Changes to an antibody Fv against a bacterial response regulatory domain

The target is a bacterial response regulatory domain-containing protein.

Target sequence: MESILIVDDDVNLCTVLKEELVEVGYNVEFVNNGIAVFDCLSRTPVDLILLDLKMPGMDGFEVLKELHDRKIKVKIIVLTAYADVKSAIDSAKMGASDFISKPYDFDELLITIRKVLQRDT

Starting Fv, with heavy (HC) and light (LC) chains each numbered sequentially: VH: QVQLVQSGAEVKKPGSSVKVSCKASGGRFSLYLYSWVRQAPGQGLEYLGEVIPLYGTTNYNKKFKGRVTITADKSTSTAYMELSSLRSEDTAVYYCARSFTTGSTILRRLTYWGQGTMVTVSS VL: DVVMTQSPLSLPVTLGQPASISCRSSQSLVDENGNLYLNWFQQRPGQSPRRLIYKGSYLASGVPDRFSGSGSGTDFTLKISRVEAEDVGVYYCMQSLHFPPTFGQGTKLEIK

In silico complex, binder last:
């Protein structure tokens, strides 16, 4: 049973996403800021992070950089409001496994989660 | 499992009002967008309006000139659409639909639909 | 309001043959970030509409891959690679960028 960490400052969105993902068989937790990500990772194994790039304080780019600097091996799907190629390329250079442009719905997210979790890398 | 169960068919006279209910199950009712769409016999689809119960946010198609009111009751997980000053051209099947939202971003993808409620307006 | 125009309005098709439905909008359906707000719905006889395609080309859950969507800006196409008997029904495009969301007139697909 794979474990997913949602990183997004929108508590209502996180609540809905957690409920939907638990219903399809994942273990799910969320945090609402970038600093809380690392406390969560020290306590619990995580197979996948769903990471929003725009957050108050420590934003998603800072989280990606810190994960890379600490050499933490975890799969990461980046959620971005920018659908263009530049945002995707920047995310890939920082170790993101895939990205989803906002706005998205649950079907789009679930397909991407399954694809990423099936990879051997 | 997501289900939207609507109230039964109604026959109404011109000038009266109708209120159709849509009871939702599956997920937290208040966090989704609930839309109302109608379909006159043999015709296409027409959007009436919407509500997000958590915020009380509503939007209405101005074609109906204030005749439509959409509400939600969080305690019963039920959305309502009321159409007043009924005319014969309001005869239609009325659908509710639910859309997933991404926080403050409203997506109107109408992922789940109710079974429809036939409203017949005749003298 | 944004006008959505479908063609053809009636589409008789032989089983196993491809089908193609066009939809055109009176305004661009792409926002400032490049996101596309075009959906396709299928309504089988006597049933509620069912979402087939969102964002112009993404298949909804449970939709077979013989369905595909394409297009950009204002011109969109829904294709069925091999029509099956269960594909009978009316197909609608819908835009959701500009309030109110608006639908095309519908394309009735029939087996001939």
């Amino acid at each position: 049973m794979e474990s997913i960490l949602i990183v997004d400052d929108d508590v209502n969105l996180c609540t809905v996403l957690k409920e939907e993902l638990v219903e399809v068989g994942y273990n799910v937790e969320f945090v609402n800021n970038g600093i809380a990500v690392f406390d969560c990772l020290s306590r619990t194994p995580v197979d996948l992070i769903l990471l929003d790039l725009k957050m108050p304080g420590m934003d998603g780019f800072e989280v990606l950089k810190e994960l890379h600097d600490r050499k933490i091996k975890v799969k990461i799907i980046v959620l971005t409001a920018y659908a263009d190629v530049k945002s995707a390329i920047d995310s890939a250079k920082m170790g993101a496994s895939d990205f989803i442009s906002k706005p998205y719905d649950f079907d789009e997210l679930l397909i991407t989660i399954r694809k990423v979790l099936q990879r051997d890398t | 499992q997501v289900q939207l169960v609507q109230s039964g068919a109604e026959v109404k006279k011109p000038g009266s009002s109708v209120k159709v209910s849509c009871k939702a199950s599956g997920g937290r009712f208040s966090l989704y967008l609930y839309s109302w769409v109608r379909q006159a016999p043999g015709q296409g689809l027409e959007y009436l309006g919407e509500v997000i119960p958590l915020y009380g946010t509503t939007n209405y198609n101005k074609k109906f000139k204030g005749r439509v009111t959409i509400t939600a009751d969080k305690s019963t997980s039920t959305a309502y659409m009321e159409l007043s000053s009924l005319r014969s051209e309001d005869t239609a099947v009325y659908y509710c639909a639910r859309s997933f939202t991404t926080g403050s971003t409203i997506l109107r993808r109408l992922t789940y639909w109710g079974q429809g409620t036939m409203v017949t307006v005749s003298s | 309001d944004v006008v959505m125009t479908q063609s053809p309005l009636s589409l008789p098709v032989t089983l196993g043959q491809p089908a193609s439905i066009s939809c055109r909008s009176s305004q661009s359906l792409v926002d400032e970030n490049g996101n596309l707000y075009l959906n396709w719905f299928q309504q089988r006889p006597g049933q509620s509409p069912r979402r087939l395609i969102y964002k112009g080309s993404y298949l909804a859950s449970g939709v077979p891959d013989r369905f595909s969507g394409s297009g950009s800006g204002t011109d969109f196409t829904l294709k069925i690679s091999r029509v099956e008997a269960e594909d009978v029904g009316v197909y609608y495009c819908m835009q959701s960028l500009h309030f109110p969301p608006t639908f095309g007139q519908g394309t009735k697909l029939e087996i001939k």

All structures and binding outcomes here are computed, not measured.

The first candidate incorporates LC K55H, which is predicted to reduce affinity. In the starting design, our reference, LC Lys55 in CDR-L2 forms a salt bridge with target Glu108. Histidine is shorter and mostly uncharged at neutral pH, so it probably cannot keep that pairing. The variant has no reliable modelled pose, and the lysine stays.

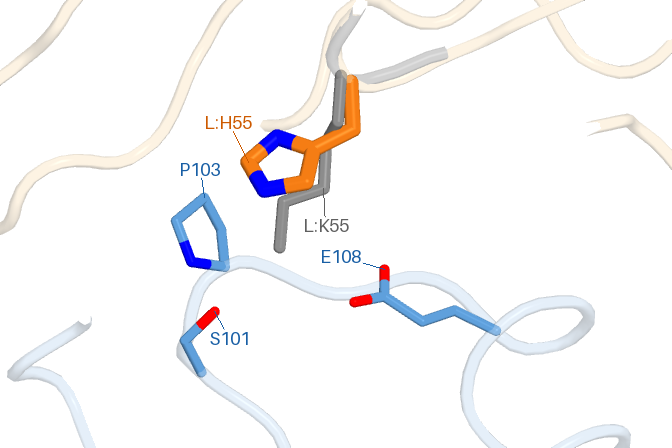
LC K55H overlaid on the reference pose, with the old side chain gray, the new one orange, and target Ser101, Pro103 and Glu108 blue. Only one of the repeated predictions is pictured each time, with dashes for its possible hydrogen bonds; some don't hold up in repeat predictions, and the text doesn't count them.

In this binder, LC Y54N with LC K55Y reduces predicted binding. LC Tyr54, a framework residue, rests against target Glu108 and hydrogen bonds to its backbone, so the pair replaces two partners of the same glutamate. The complex cannot be modelled with confidence, and the loss cannot be assigned to either change. Neither is kept.

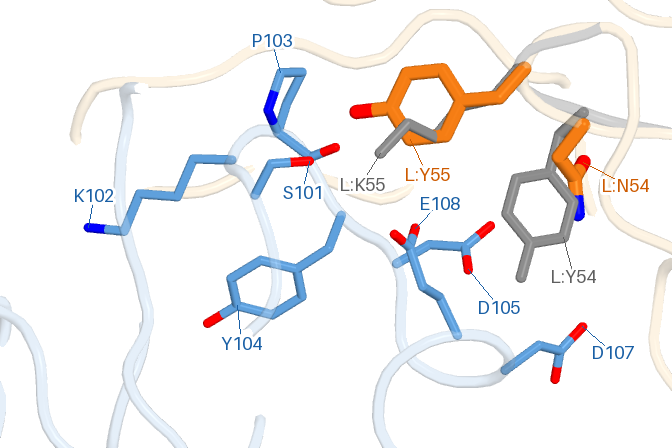
LC Y54N and K55Y overlaid on the reference pose, near target Asp105, Asp107 and Glu108.

LC K55R, within the binding region, is predicted to disfavor binding. Arginine keeps the positive charge that pairs with target Glu108, yet no dependable pose emerges. Charge alone is apparently insufficient, and the broader guanidinium group may fit less well than lysine's compact amine. The reference stands.

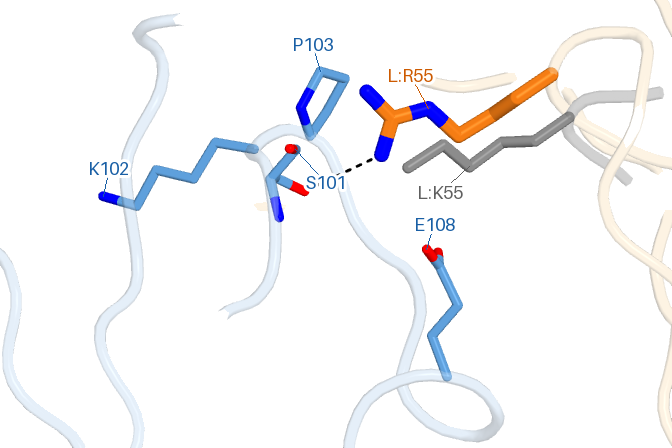
LC K55R beside target Ser101, Lys102, Pro103 and Glu108.

Should the binder carry HC T102F, its affinity is expected to fall. HC Thr102 in CDR-H3 lies against target Tyr104. A phenyl ring may be too large for that spot, although the variant's placement is too uncertain to show a clash. Threonine is retained.

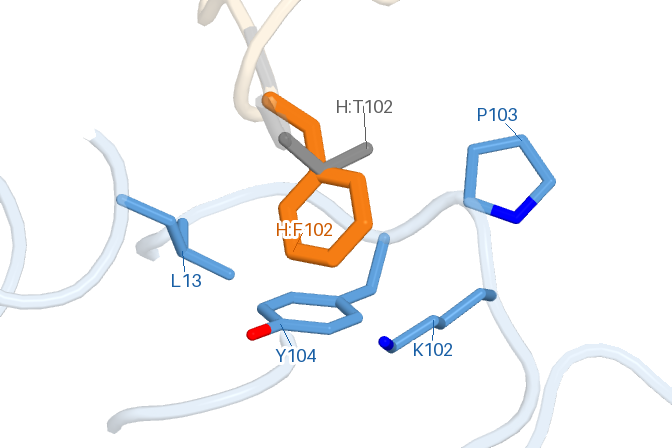
HC T102F beside target Leu13, Lys102, Pro103 and Tyr104.

Given HC G103Y and LC Y37W together, predicted binding drops. HC Gly103 in CDR-H3 only grazes target Asp10 and Leu13, while LC Tyr37 in CDR-L1 leans on target Pro103. Both changes add bulk, and losing glycine also restricts the backbone. Either could be responsible, and there is no trustworthy structure to consult. Both are set aside.

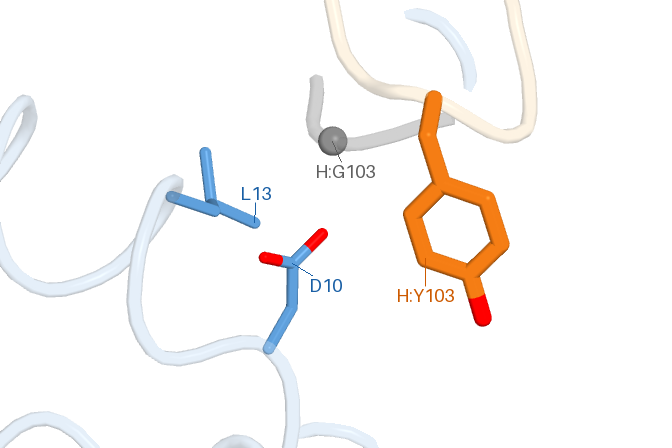
HC G103Y overlaid on the reference pose, near target Asp10 and Leu13.

The computed binding call for HC T102L is a loss. Leucine is smaller than phenylalanine, but it too leaves the binder without a settled pose. The site beside target Tyr104 seems to prefer threonine's short, branched shape or its hydroxyl to extra hydrophobic surface. The starting design remains the reference.

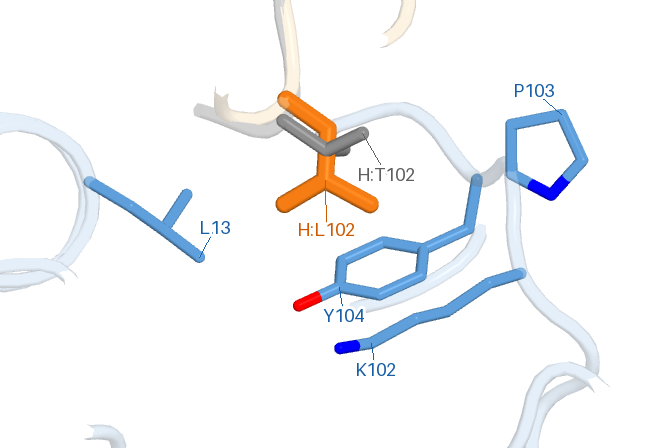
HC T102L beside target Leu13, Lys102, Pro103 and Tyr104.

Incorporating LC Y54W is predicted to boost affinity. Tryptophan gives up the tyrosine's hydrogen bond to the backbone of target Glu108, but spreads across target Asp107, Glu108 and Ile111. Broader coverage of this helix plausibly outweighs the lost bond. Elsewhere, HC Phe100 gains contact with target Leu13, and LC Asn35 gains a hydrogen bond to target Ser101. This candidate becomes the reference.

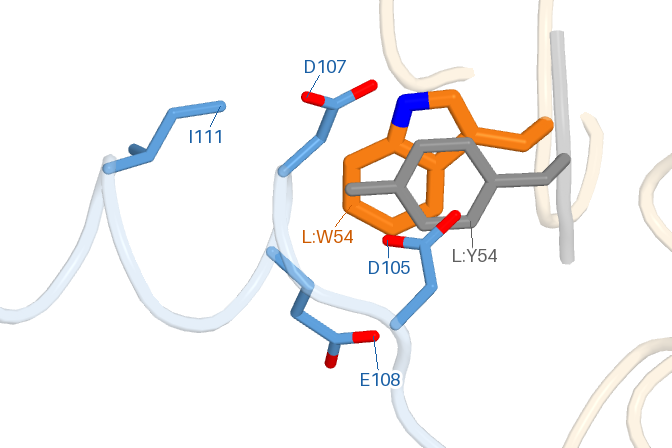
LC Y54W beside target Asp105, Asp107, Glu108 and Ile111.

In this binder, HC R28T with HC T101L leaves predicted binding about the same. In CDR-H1, the salt bridge from HC Arg28 to target Glu19 gives way to hydrogen bonds from threonine's backbone and side chain. HC residue 101 in CDR-H3 only brushes target Leu13, before and after. Other contacts disappear: HC Tyr55 with target Asn12, HC Phe100 with target Leu13, and the salt bridge from HC Arg109 to target Asp105. Gains and losses may be cancelling, and the pair is not carried forward.

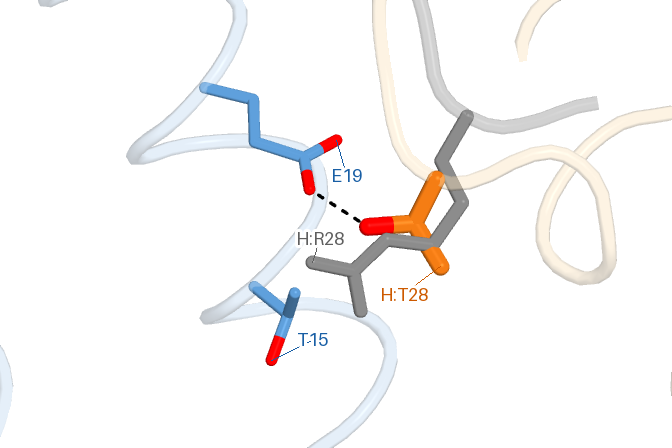
HC R28T beside target Thr15 and Glu19.

HC Y32L with LC N35G strongly disfavors binding in the prediction. HC Tyr32 in CDR-H1 sits against target Val16 and hydrogen bonds to target Glu20. LC Asn35 in CDR-L1 touches target Pro103 and hydrogen bonds to the target's Ser101 and Lys102 backbone. Leucine and glycine cannot supply those side-chain bonds, so two separate patches probably weaken at once. No credible pose results, each change's share is unknown, and both are dropped.

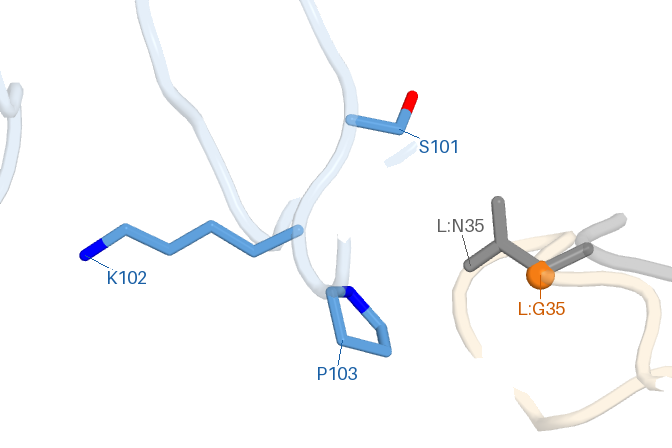
LC N35G beside target Ser101, Lys102 and Pro103.

Should the binder carry HC L54H and HC T105L, its predicted affinity rises. HC Leu54 in CDR-H2 hardly reaches target Asn12, whereas histidine hydrogen bonds to it, giving the amide a polar partner. In CDR-H3, HC Thr105 contacts target Pro103, while its leucine replacement lies against target Lys102, whose long aliphatic stem can suit a hydrophobic neighbor.

The surroundings shift too. HC Arg28 adds packing with target Glu19, and HC Phe100 trades target Leu13 for target Tyr104. Hydrogen bonds from HC Tyr55 to target Asn12 and from LC Asn35 to the backbone of target Lys102 are lost. Neither change can be credited alone, and both enter the reference.

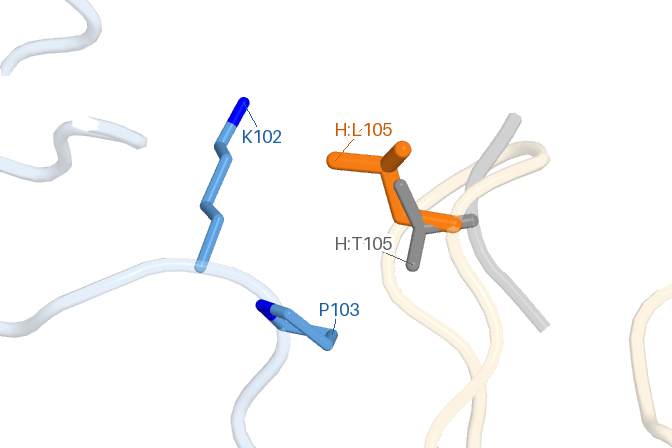
HC T105L beside target Lys102 and Pro103.

Modelled binding, given LC Y37M, drops. In the current reference, LC Tyr37 makes only glancing contact with target Pro103, and methionine makes no consistent contact at all. So small a difference does not readily explain the loss, though the ring may help support nearby binder loops. Tyrosine stays.

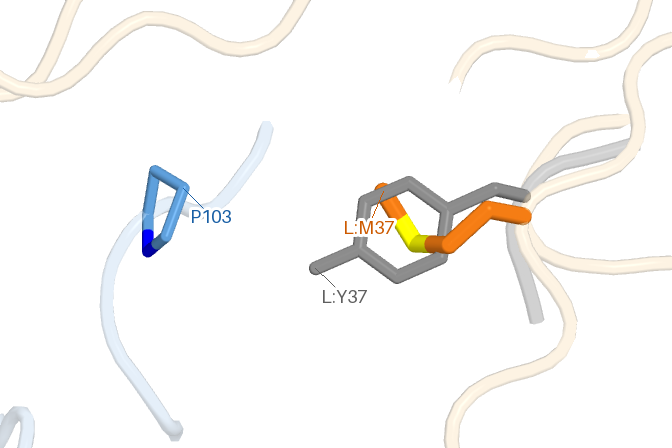
LC Y37M beside target Pro103.

The predicted call for HC Y55F with HC T102I is a large loss. HC Tyr55 in CDR-H2 just skims target Asp10, while HC Thr102 nestles against target Pro103 and Tyr104. Each change removes a hydroxyl, and the variant cannot be placed reliably. Isoleucine keeps threonine's branching, hinting that this feature is not enough, but the HC Y55F change could also be responsible. Neither is adopted.

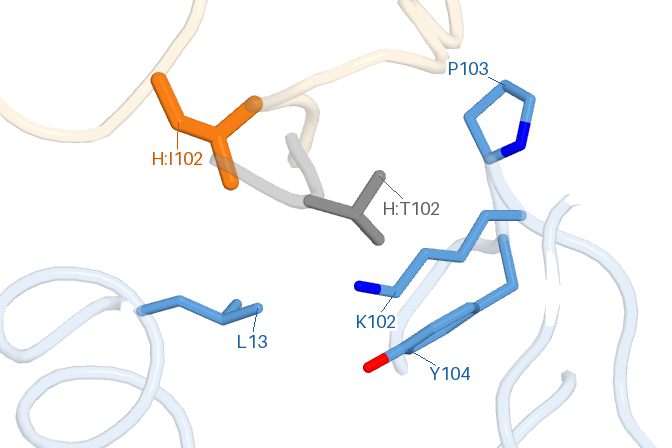
HC T102I overlaid on the reference pose, near target Leu13, Lys102, Pro103 and Tyr104.

Incorporating HC R28T alone is predicted to boost affinity greatly. HC Arg28 lies along target Thr15 and Glu19 and forms a salt bridge with the latter. Threonine instead holds that glutamate through backbone and side-chain hydrogen bonds, and HC Thr102 gains contact with target Leu13. A short side chain may cost less to immobilize. The earlier neutral result included HC T101L and came from a different reference, so either difference could have masked the benefit. This candidate becomes the reference.

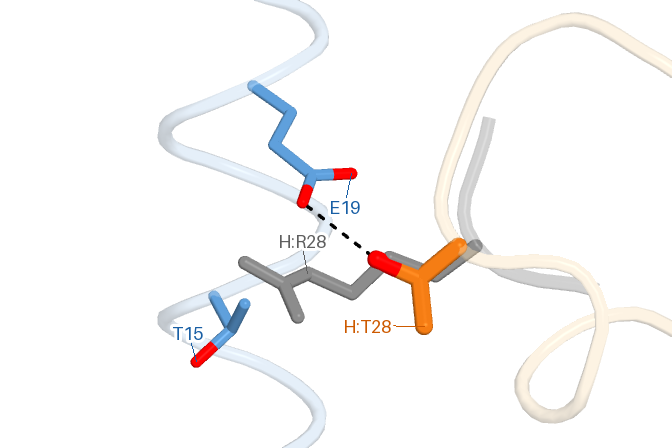
HC R28T with target Thr15 and Glu19.

In this binder, HC T28K leaves predicted binding roughly unchanged. Lysine swaps threonine's hydrogen bonds for the contacts arginine makes, packing along target Thr15 and Glu19 with a salt bridge to the glutamate. Length and positive charge are therefore tolerated, so flexibility alone cannot account for arginine's poorer showing, and the contacts do not explain it either. Threonine is kept.

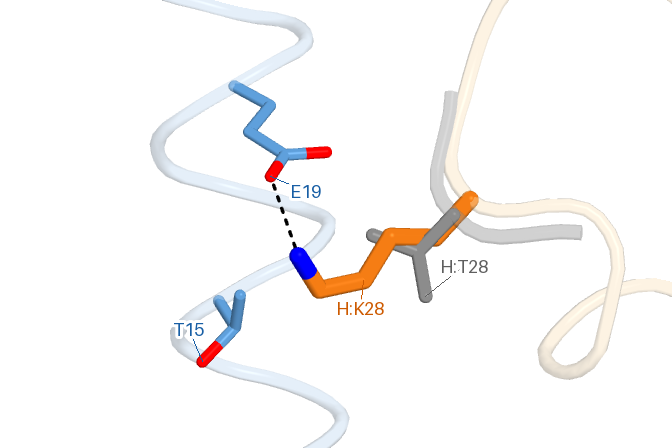
HC T28K beside target Thr15 and Glu19.

HC L31Y with HC T102L is computed to disfavor binding strongly. HC Leu31 in CDR-H1 fits against target Asn12 and Val16, where tyrosine may be too bulky. HC Thr102 now touches the target's Leu13, Lys102, Pro103 and Tyr104 and hydrogen bonds to that tyrosine's backbone, a snug arrangement that leucine probably disturbs. The variant's pose is unresolved. HC T102L is unfavorable alone in the starting design and likely contributes here, while the effect of HC L31Y remains unknown. Both are discarded.

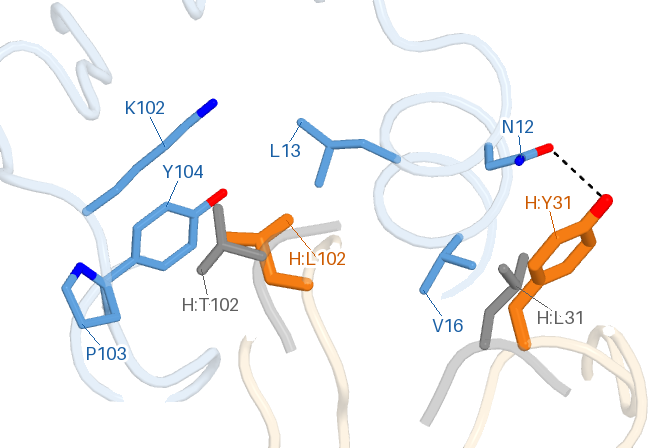
HC T102L and L31Y near target Asn12, Leu13, Val16, Lys102, Pro103 and Tyr104.

The best design overall carries HC R28T, HC L54H, HC T105L and LC Y54W. It is predicted to bind far better than the start, and its interface is modelled with confidence.

Final sequence: VH: QVQLVQSGAEVKKPGSSVKVSCKASGGTFSLYLYSWVRQAPGQGLEYLGEVIPHYGTTNYNKKFKGRVTITADKSTSTAYMELSSLRSEDTAVYYCARSFTTGSLILRRLTYWGQGTMVTVSS VL: DVVMTQSPLSLPVTLGQPASISCRSSQSLVDENGNLYLNWFQQRPGQSPRRLIWKGSYLASGVPDRFSGSGSGTDFTLKISRVEAEDVGVYYCMQSLHFPPTFGQGTKLEIK

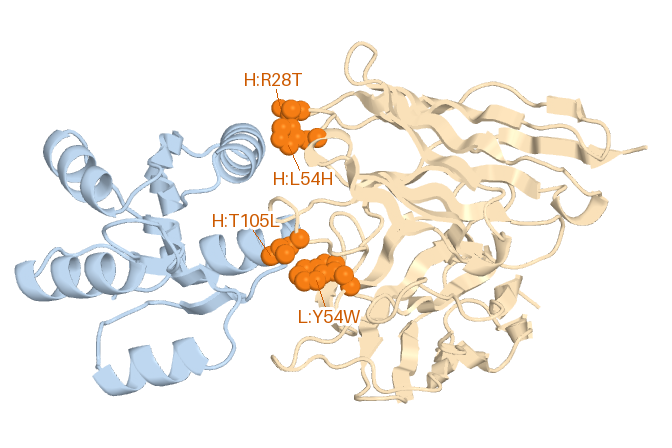
The final complex, with the target pale blue, the binder pale orange, and side chains that differ from the start as orange spheres.

Along the target helix from Asn12 to Glu20, the predictions favor polar partners around a hydrophobic center. Threonine or lysine at HC 28 suits target Glu19 better than arginine. HC His54, favored in combination with HC Leu105, hydrogen bonds to target Asn12. HC Tyr32 and Arg98 engage target Glu20, while HC Leu31, Tyr32 and Phe100 cover target Val16.

At the target loop from Lys102 to Asp105, they favor a small, hydroxyl-bearing threonine at HC 102, accompanied by hydrophobic packing from HC Phe100, Leu105 and Leu107. The target's acidic Asp105, Asp107 and Glu108 are met by positive charges from HC Arg109, LC Arg51 and LC Lys55, and a broad tryptophan at LC 54 is preferred for reaching toward target Ile111. The roles of HC Arg98, Phe100, Leu107 and Arg109 and of LC Arg51 rest on modelled contacts alone.

The predictions argue against larger hydrophobic residues at HC 102, against replacing LC Lys55 even with arginine, and against methionine at LC 37. They also disfavor adding bulk at HC 103 and LC 37 together, or removing the hydrogen-bonding side chains of HC Tyr32 and LC Asn35 together.